# Shaping a minibinder against a DUF370 protein

Our target was a DUF370 domain-containing protein from Bacillales.

Target sequence: MFLHLGEDIVLQTKEIVAIIDSNLAEESEILKEFIDVNNKKNNIVHISDGTVKSIVVTENKVYFSPLTAVTLKRRSQYIYELEMVSE

Starting binder: MSEEEKKYAEIGKKFVEDVLKKAKEKKLEFVPTDNYSIEELKKPKPLKKFAIEMGKIYLKALNN

Structure prediction before any mutation:
């Protein structure tokens, strides 16, 4: 199942570790450091030139998405609920 | 638990606790979306696995 992060970027939902409101980077020093370290390693993918509203963390890359964390959470809940129906 | 997993867990725990605390205080979203239900998120066990995963990602970025 795929989650559209904006523009042409689509991830498999199983790749996503966390979805973080971009404003948290201004509130949390440890998140700010995490972003900075990934930026120095060229691991950050800017999905668009516009305002970054959410930060999507995967195992290998960090995506800056123009979609809100609420929007992405809502989209992923369909997939999240399907995974709750486990055998 | 291996020594590297303990290191991942320590760093990841600090990350998750701080970001989650700030998210609650500021009414901002922090969503660990990897295979967790709302009830599982309330339990310490799911947060421990998530913390280890975040710590691993953090340390990978530091080391290359």
């Amino acid at each position: 199942m795929f989650l559209h992060l904006g523009e042409d970027i689509v991830l498999q939902t199983k790749e996503i570790v966390a979805i973080i409101d971009s404003n948290l980077a201004e509130e949390s020093e440890i998140l700010k450091e995490f972003i900075d370290v990934n930026n120095k390693k060229n691991n950050i993918v800017h999905i668009s030139d516009g305002t970054v509203k959410s930060i999507v963390v995967t195992e290998n890359k960090v995506y800056f998405s123009p979609l809100t964390a609420v929007t992405l959470k809502r989209r992923s809940q369909y997939i999240y609920e399907l995974e709750m129906v486990s055998e | 638990m291996s020594e590297e997993e303990k290191k991942y867990a320590e760093i990841g725990k600090k990350f998750v606790e701080d970001v989650l605390k700030k998210a609650k205080e500021k009414k901002l979203e922090f969503v660990p979306t990897d295979n967790y239900s709302i009830e599982e998120l309330k339990k310490p066990k799911p947060l421990k696995k998530f913390a280890i995963e975040m710590g691993k990602i953090y340390l990978k970025a530091l080391n290359n």

Every structure and every change in binding here was computed, and none was confirmed by measurement.

## The binder's first and third helices

We begin with I57→L, in the binder's third helix, which was predicted to be inconsequential for binding. Isoleucine had rested against target V17, F34, V57 and E59, and leucine kept all but V57. A salt bridge from binder K56 to target E59 also disappeared. Either hydrophobic shape seemed to serve, and I57 stayed.

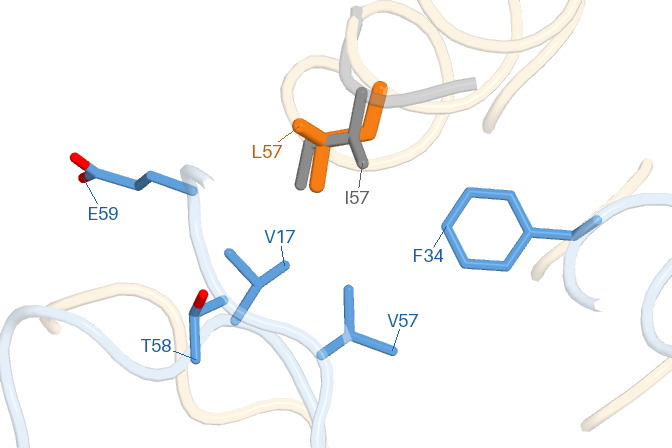
I57→L beside target V17, F34, V57 and E59, with the old side chain gray, the new one orange and target residues blue. These views use one predicted model apiece and draw its polar contacts as dashes; the text goes by what most predictions agree on, which may be fewer bonds.

Next came V19→A, in the first helix, which made the binder bind worse in the prediction. Valine had only grazed target L24, S28, I30 and L31. The mutant could not be placed reliably, so we can only guess that valine's bulk helped support the helix. V19 was kept.

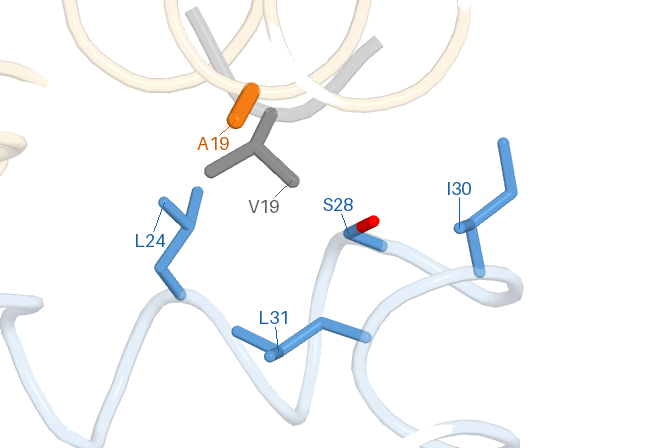
V19→A near target L24, S28, I30 and L31.

## The paired strands and the helices around them

Given T33→F, in the loop after the binder's strand, the model expected improved binding. Threonine had touched target I19 and made a backbone hydrogen bond with target V17. Phenylalanine preserved that bond and spread across target I16, V17, I19 and S76, probably burying more of this largely hydrophobic patch. This became the best design so far.

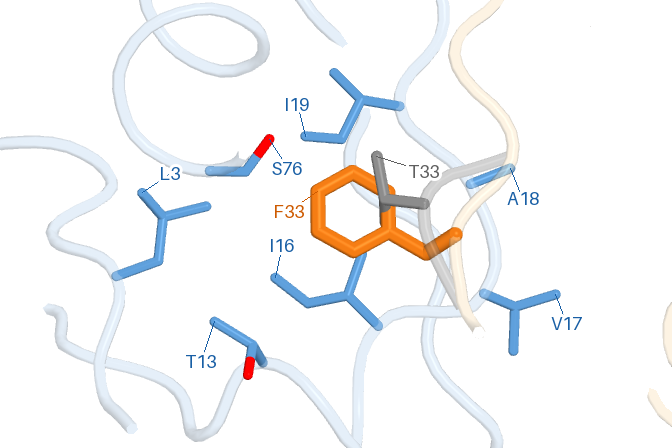
T33→F among target I16, V17, I19 and S76.

The fourth trial combined V31→I, E53→I and Y58→F, and predicted binding rose. Binder I31 kept the backbone bond to target I19 and the contact with K73, while its packing shifted from I19 to A69. In the third helix, I53 settled against target V17, which glutamate had hardly reached. Binder F58 gave up a hydrogen bond to target E33 but added contacts with I30 and V37. Better hydrophobic coverage was a plausible cause, though we cannot credit any one mutation. All three were carried forward.

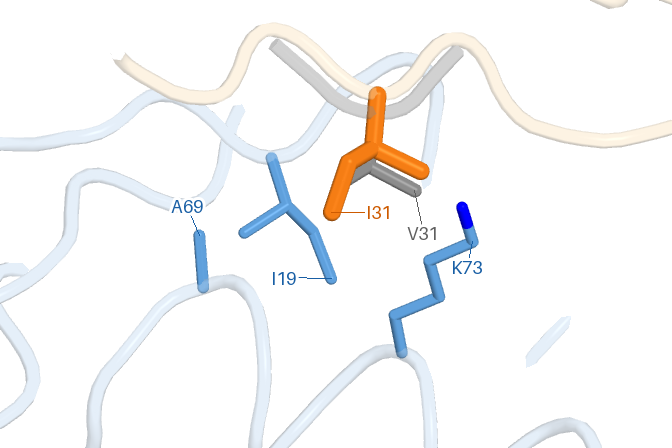
V31→I beside target I19, A69 and K73.

For predicted binding, F50→Y in the third helix made little difference. Both rings lay against target V17, and tyrosine added a hydrogen bond to its backbone. That bond may only have repaid the cost of taking the hydroxyl out of water. F50 remained.

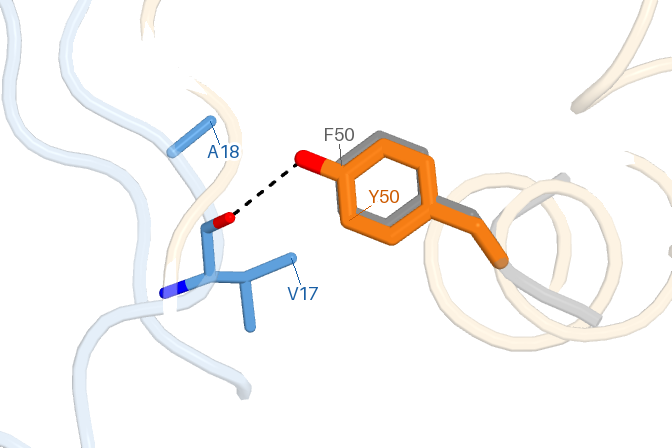
F50→Y next to target V17 and A18.

On the strand, E29→N left the modelled binder binding much as before. Asparagine lost glutamate's contacts with target A69 and V70 but held the backbone bond to D21, suggesting that strand pairing mattered more here than the side chain. E29 was retained.

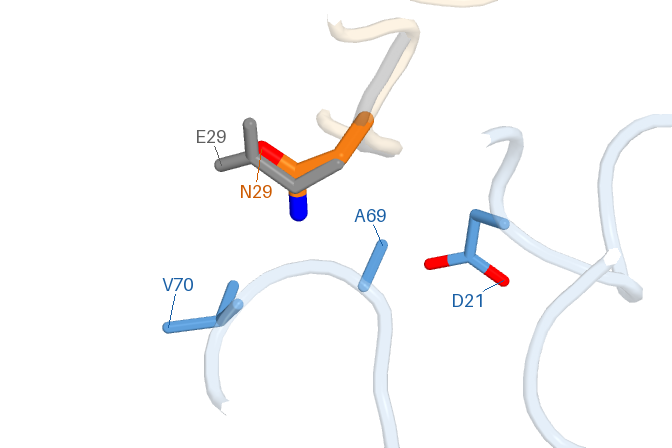
E29→N with target D21, A69 and V70.

With I31→E, A61→W and N64→D together, the model expected greatly diminished binding. Binder E31 gained a salt bridge to target K73 but lost contact with A69. In the third helix, W61 touched target V37 but no longer N38, while the terminal D64 still met target K41. Binder F30 and F58 also lost their respective contacts with target A18 and V37. A partly buried charge or an oversized ring could have been responsible, but the trial did not separate the mutations. All were discarded.

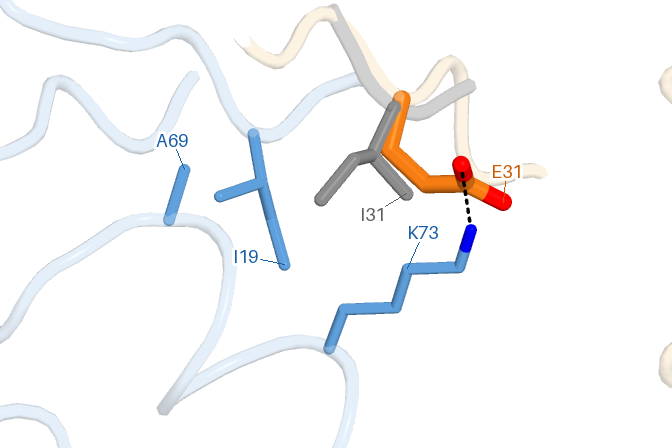
I31→E beside target I19, A69 and K73.

With K22→F, in the first helix, computed binding stayed level. The ring lay on target E27 and S28 as lysine had, but lacked its hydrogen bond to the E27 backbone. Binder K26 also lost its salt bridge to that glutamate. Perhaps these polar links were worth little in competition with water. K22 stayed.

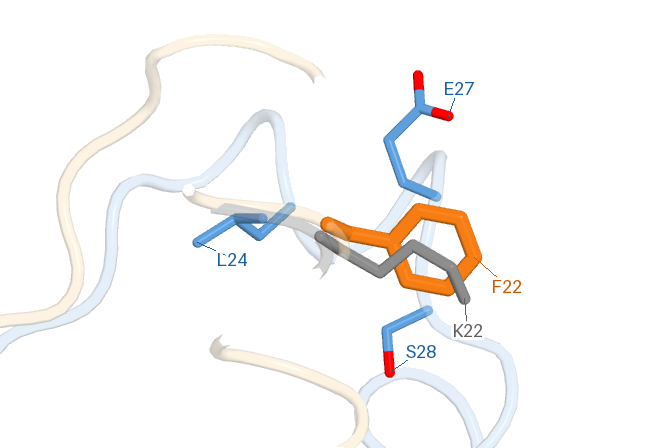
K22→F near target L24, E27 and S28.

Back in the third helix, F50→A was predicted to be harmful. Alanine scarcely reached target V17, where the ring had rested, and binder I57 lost its hold on V17 too. Taken with the tolerated tyrosine, this suggested that position 50 needed bulk to cover that valine. F50 was kept.

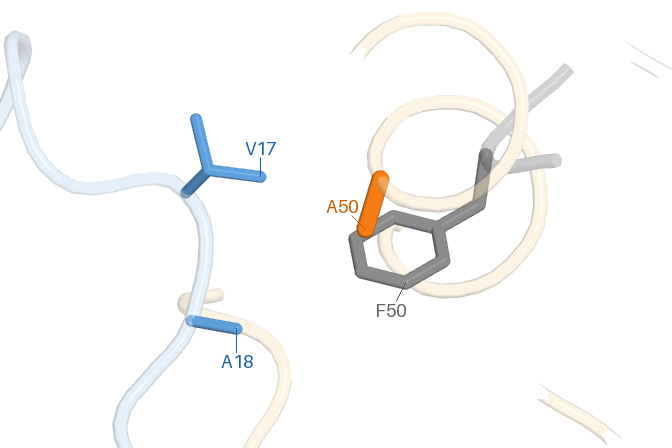
F50→A next to target V17 and A18.

## The binder's second helix

E40→D made the binder bind better, according to the model. Neither glutamate nor the shorter aspartate touched the target consistently, so the contacts did not explain the result. D40 joined the best design so far.

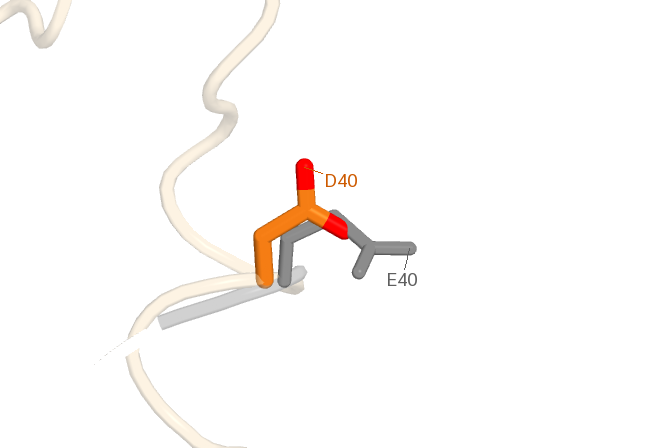
E40→D, with no target residue close enough to be drawn.

## The loop after the strand and the rim of the interface

Given F33→Y, expected binding was diminished. Tyrosine kept all of phenylalanine's partners, and even added a contact with target T13 and a hydrogen bond to S76. So why the loss? Possibly the hydroxyl paid more for leaving water than the new bond returned. F33 stayed.

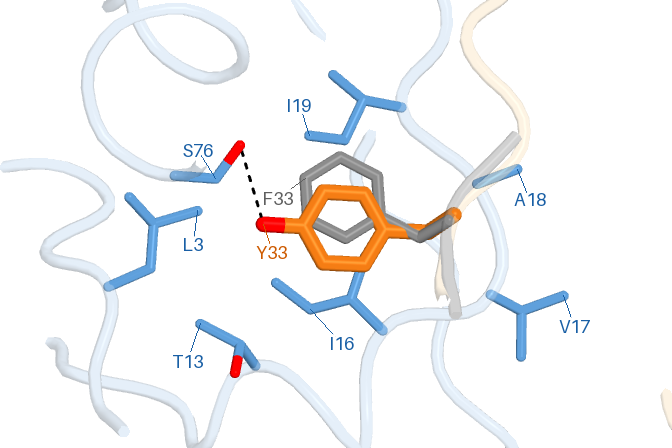
F33→Y among target T13, I16, V17, I19 and S76.

With F33→I at the same spot, predicted binding dropped. Isoleucine held the backbone bond and still met target I16 and I19, but no longer packed against V17 or S76. Of the four residues tried here, phenylalanine seemed to combine reach and nonpolar character best, and it was retained.

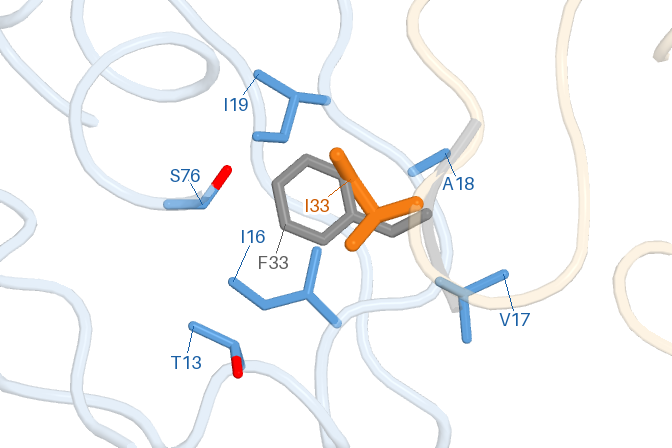
F33→I among target I16, V17, I19 and S76.

Near the end of the third helix, A61→K was computed to harm binding. Alanine had nestled against target V37 and N38, whereas lysine left both and met target K41. Losing a close fit while bringing two positive charges together probably accounted for it. A61 remained.

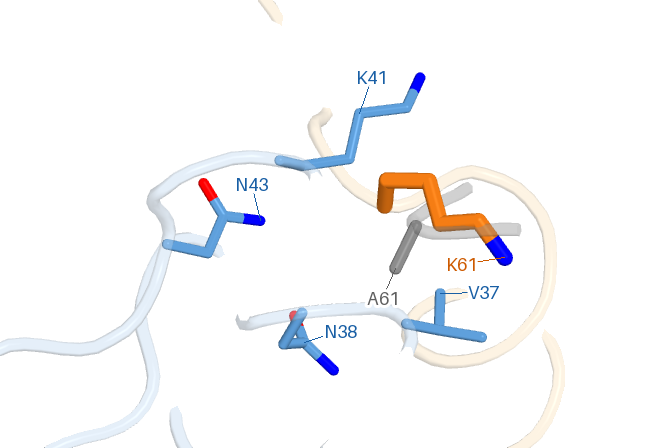
A61→K near target V37, N38, K41 and N43.

In the loop, D34→K gave a binder predicted to bind better. Aspartate had merely brushed target I16. Lysine hydrogen-bonded to the backbone of target K14 and lay against V17. Its long chain and hydrogen-donating amine may have supplied what a short acid could not. K34 was carried forward.

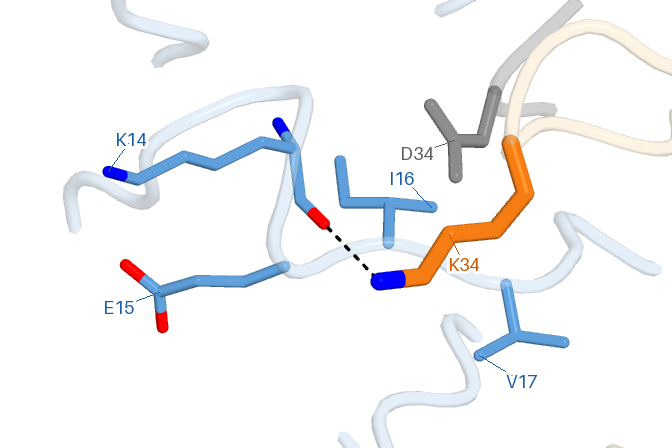
D34→K beside target K14, E15, I16 and V17.

Given K34→E, the model expected weaker binding. Glutamate only skimmed target K14, I16 and V17, and the hydrogen bond was gone. Both acids had now fared worse than lysine, plausibly because a carboxylate cannot donate to a backbone carbonyl, and target E15 and E59 put like charges nearby. K34 stayed.

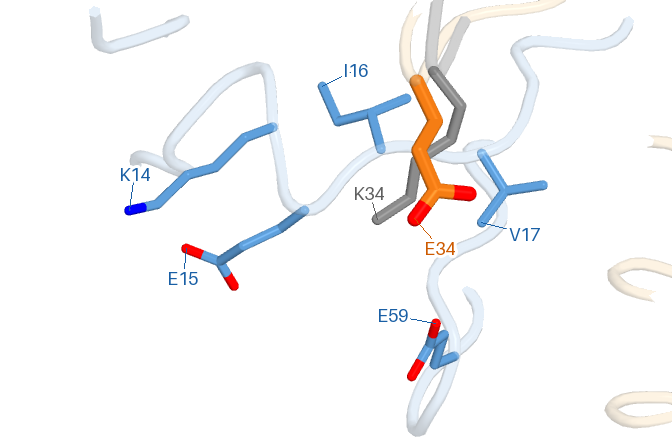
K34→E with target K14, E15, I16, V17 and E59.

With K22→Y, in the first helix, modelled binding held steady. Like phenylalanine before it, tyrosine stayed against target E27 and S28 without the hydrogen bond to the backbone, again suggesting that this bond was dispensable. K22 was kept.

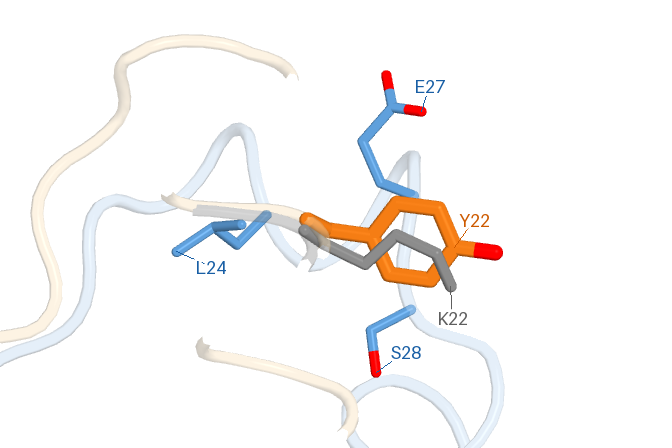
K22→Y near target L24, E27 and S28.

A61→K then returned, now on the design carrying K34, and was predicted to be detrimental. Lysine again gave up alanine's contacts with target V37 and N38, and this time hardly reached K41. That strengthened the case for a small side chain, and A61 stayed.

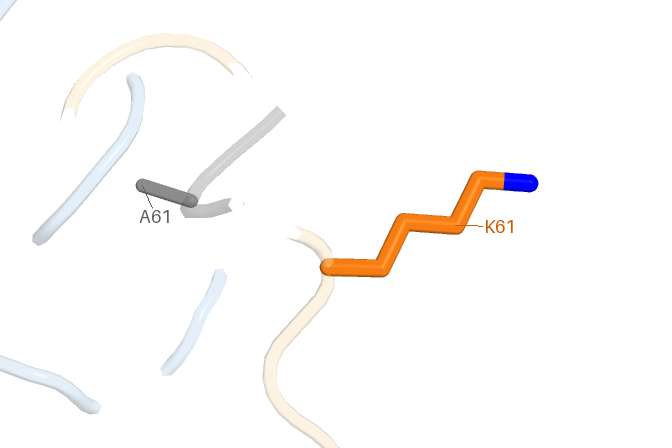
A61→K with the old binder laid onto the new pose and no target residue close enough to be drawn.

In the loop before the strand, L28→M left predicted binding about the same. Methionine kept leucine's contacts with target D21, N23 and L24 and added E27, apparently to little effect. The mutation was not adopted.

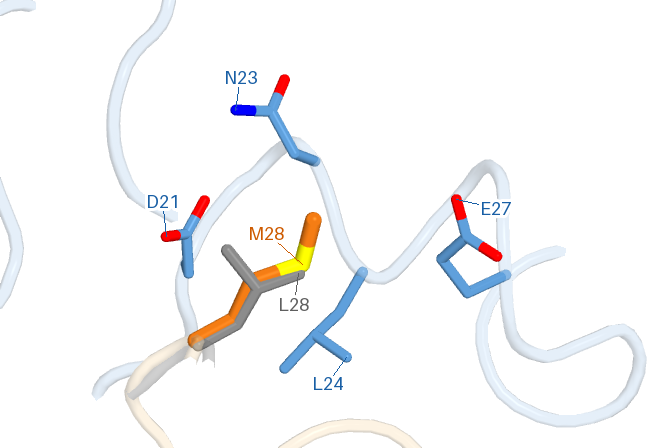
L28→M among target D21, N23, L24 and E27.

## The whole interface

The best design overall came from trial 14 and carried V31→I, T33→F, D34→K, E40→D, E53→I and Y58→F. It was predicted to bind far better than the starting binder, with a confidently modelled interface.

Final binder: MSEEEKKYAEIGKKFVEDVLKKAKEKKLEFIPFKNYSIEDLKKPKPLKKFAIIMGKIFLKALNN

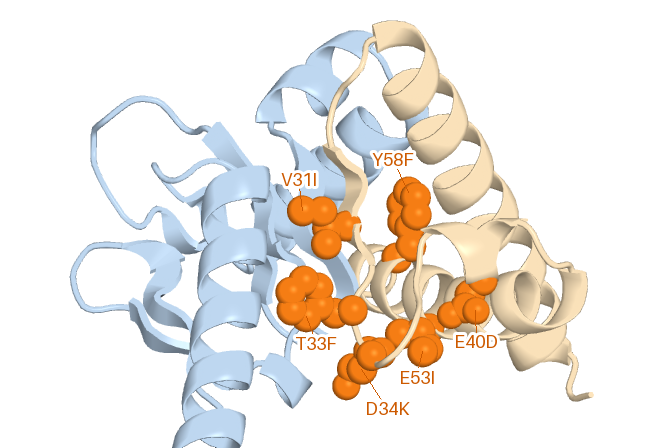
The final complex, with the target pale blue, the binder pale orange and the side chains that differ from the start as orange spheres.

So what did this target want? The predictions favored a binder whose backbone at positions 29, 31 and 33 paired with target D21, I19 and V17. Along that stretch, they preferred phenylalanine at 33, covering target I16, V17 and I19, and lysine at 34, reaching the backbone of target K14.

They also favored a hydrophobic third helix over target V17, F34 and V37, with an aromatic ring at 50, isoleucine or leucine at 57 and a small residue at 61. Binder I31, I53 and F58 helped as a group, while V19 and D40 were preferred for reasons the contacts left open. Binder positions 22, 28 and 29 tolerated the replacements tried.

The predictions argued against alanine at binder position 19 or 50, an acid at 34, lysine at 61, and either a smaller side chain or a ring hydroxyl at 33. An added hydrogen bond or salt bridge did not by itself promise better predicted binding.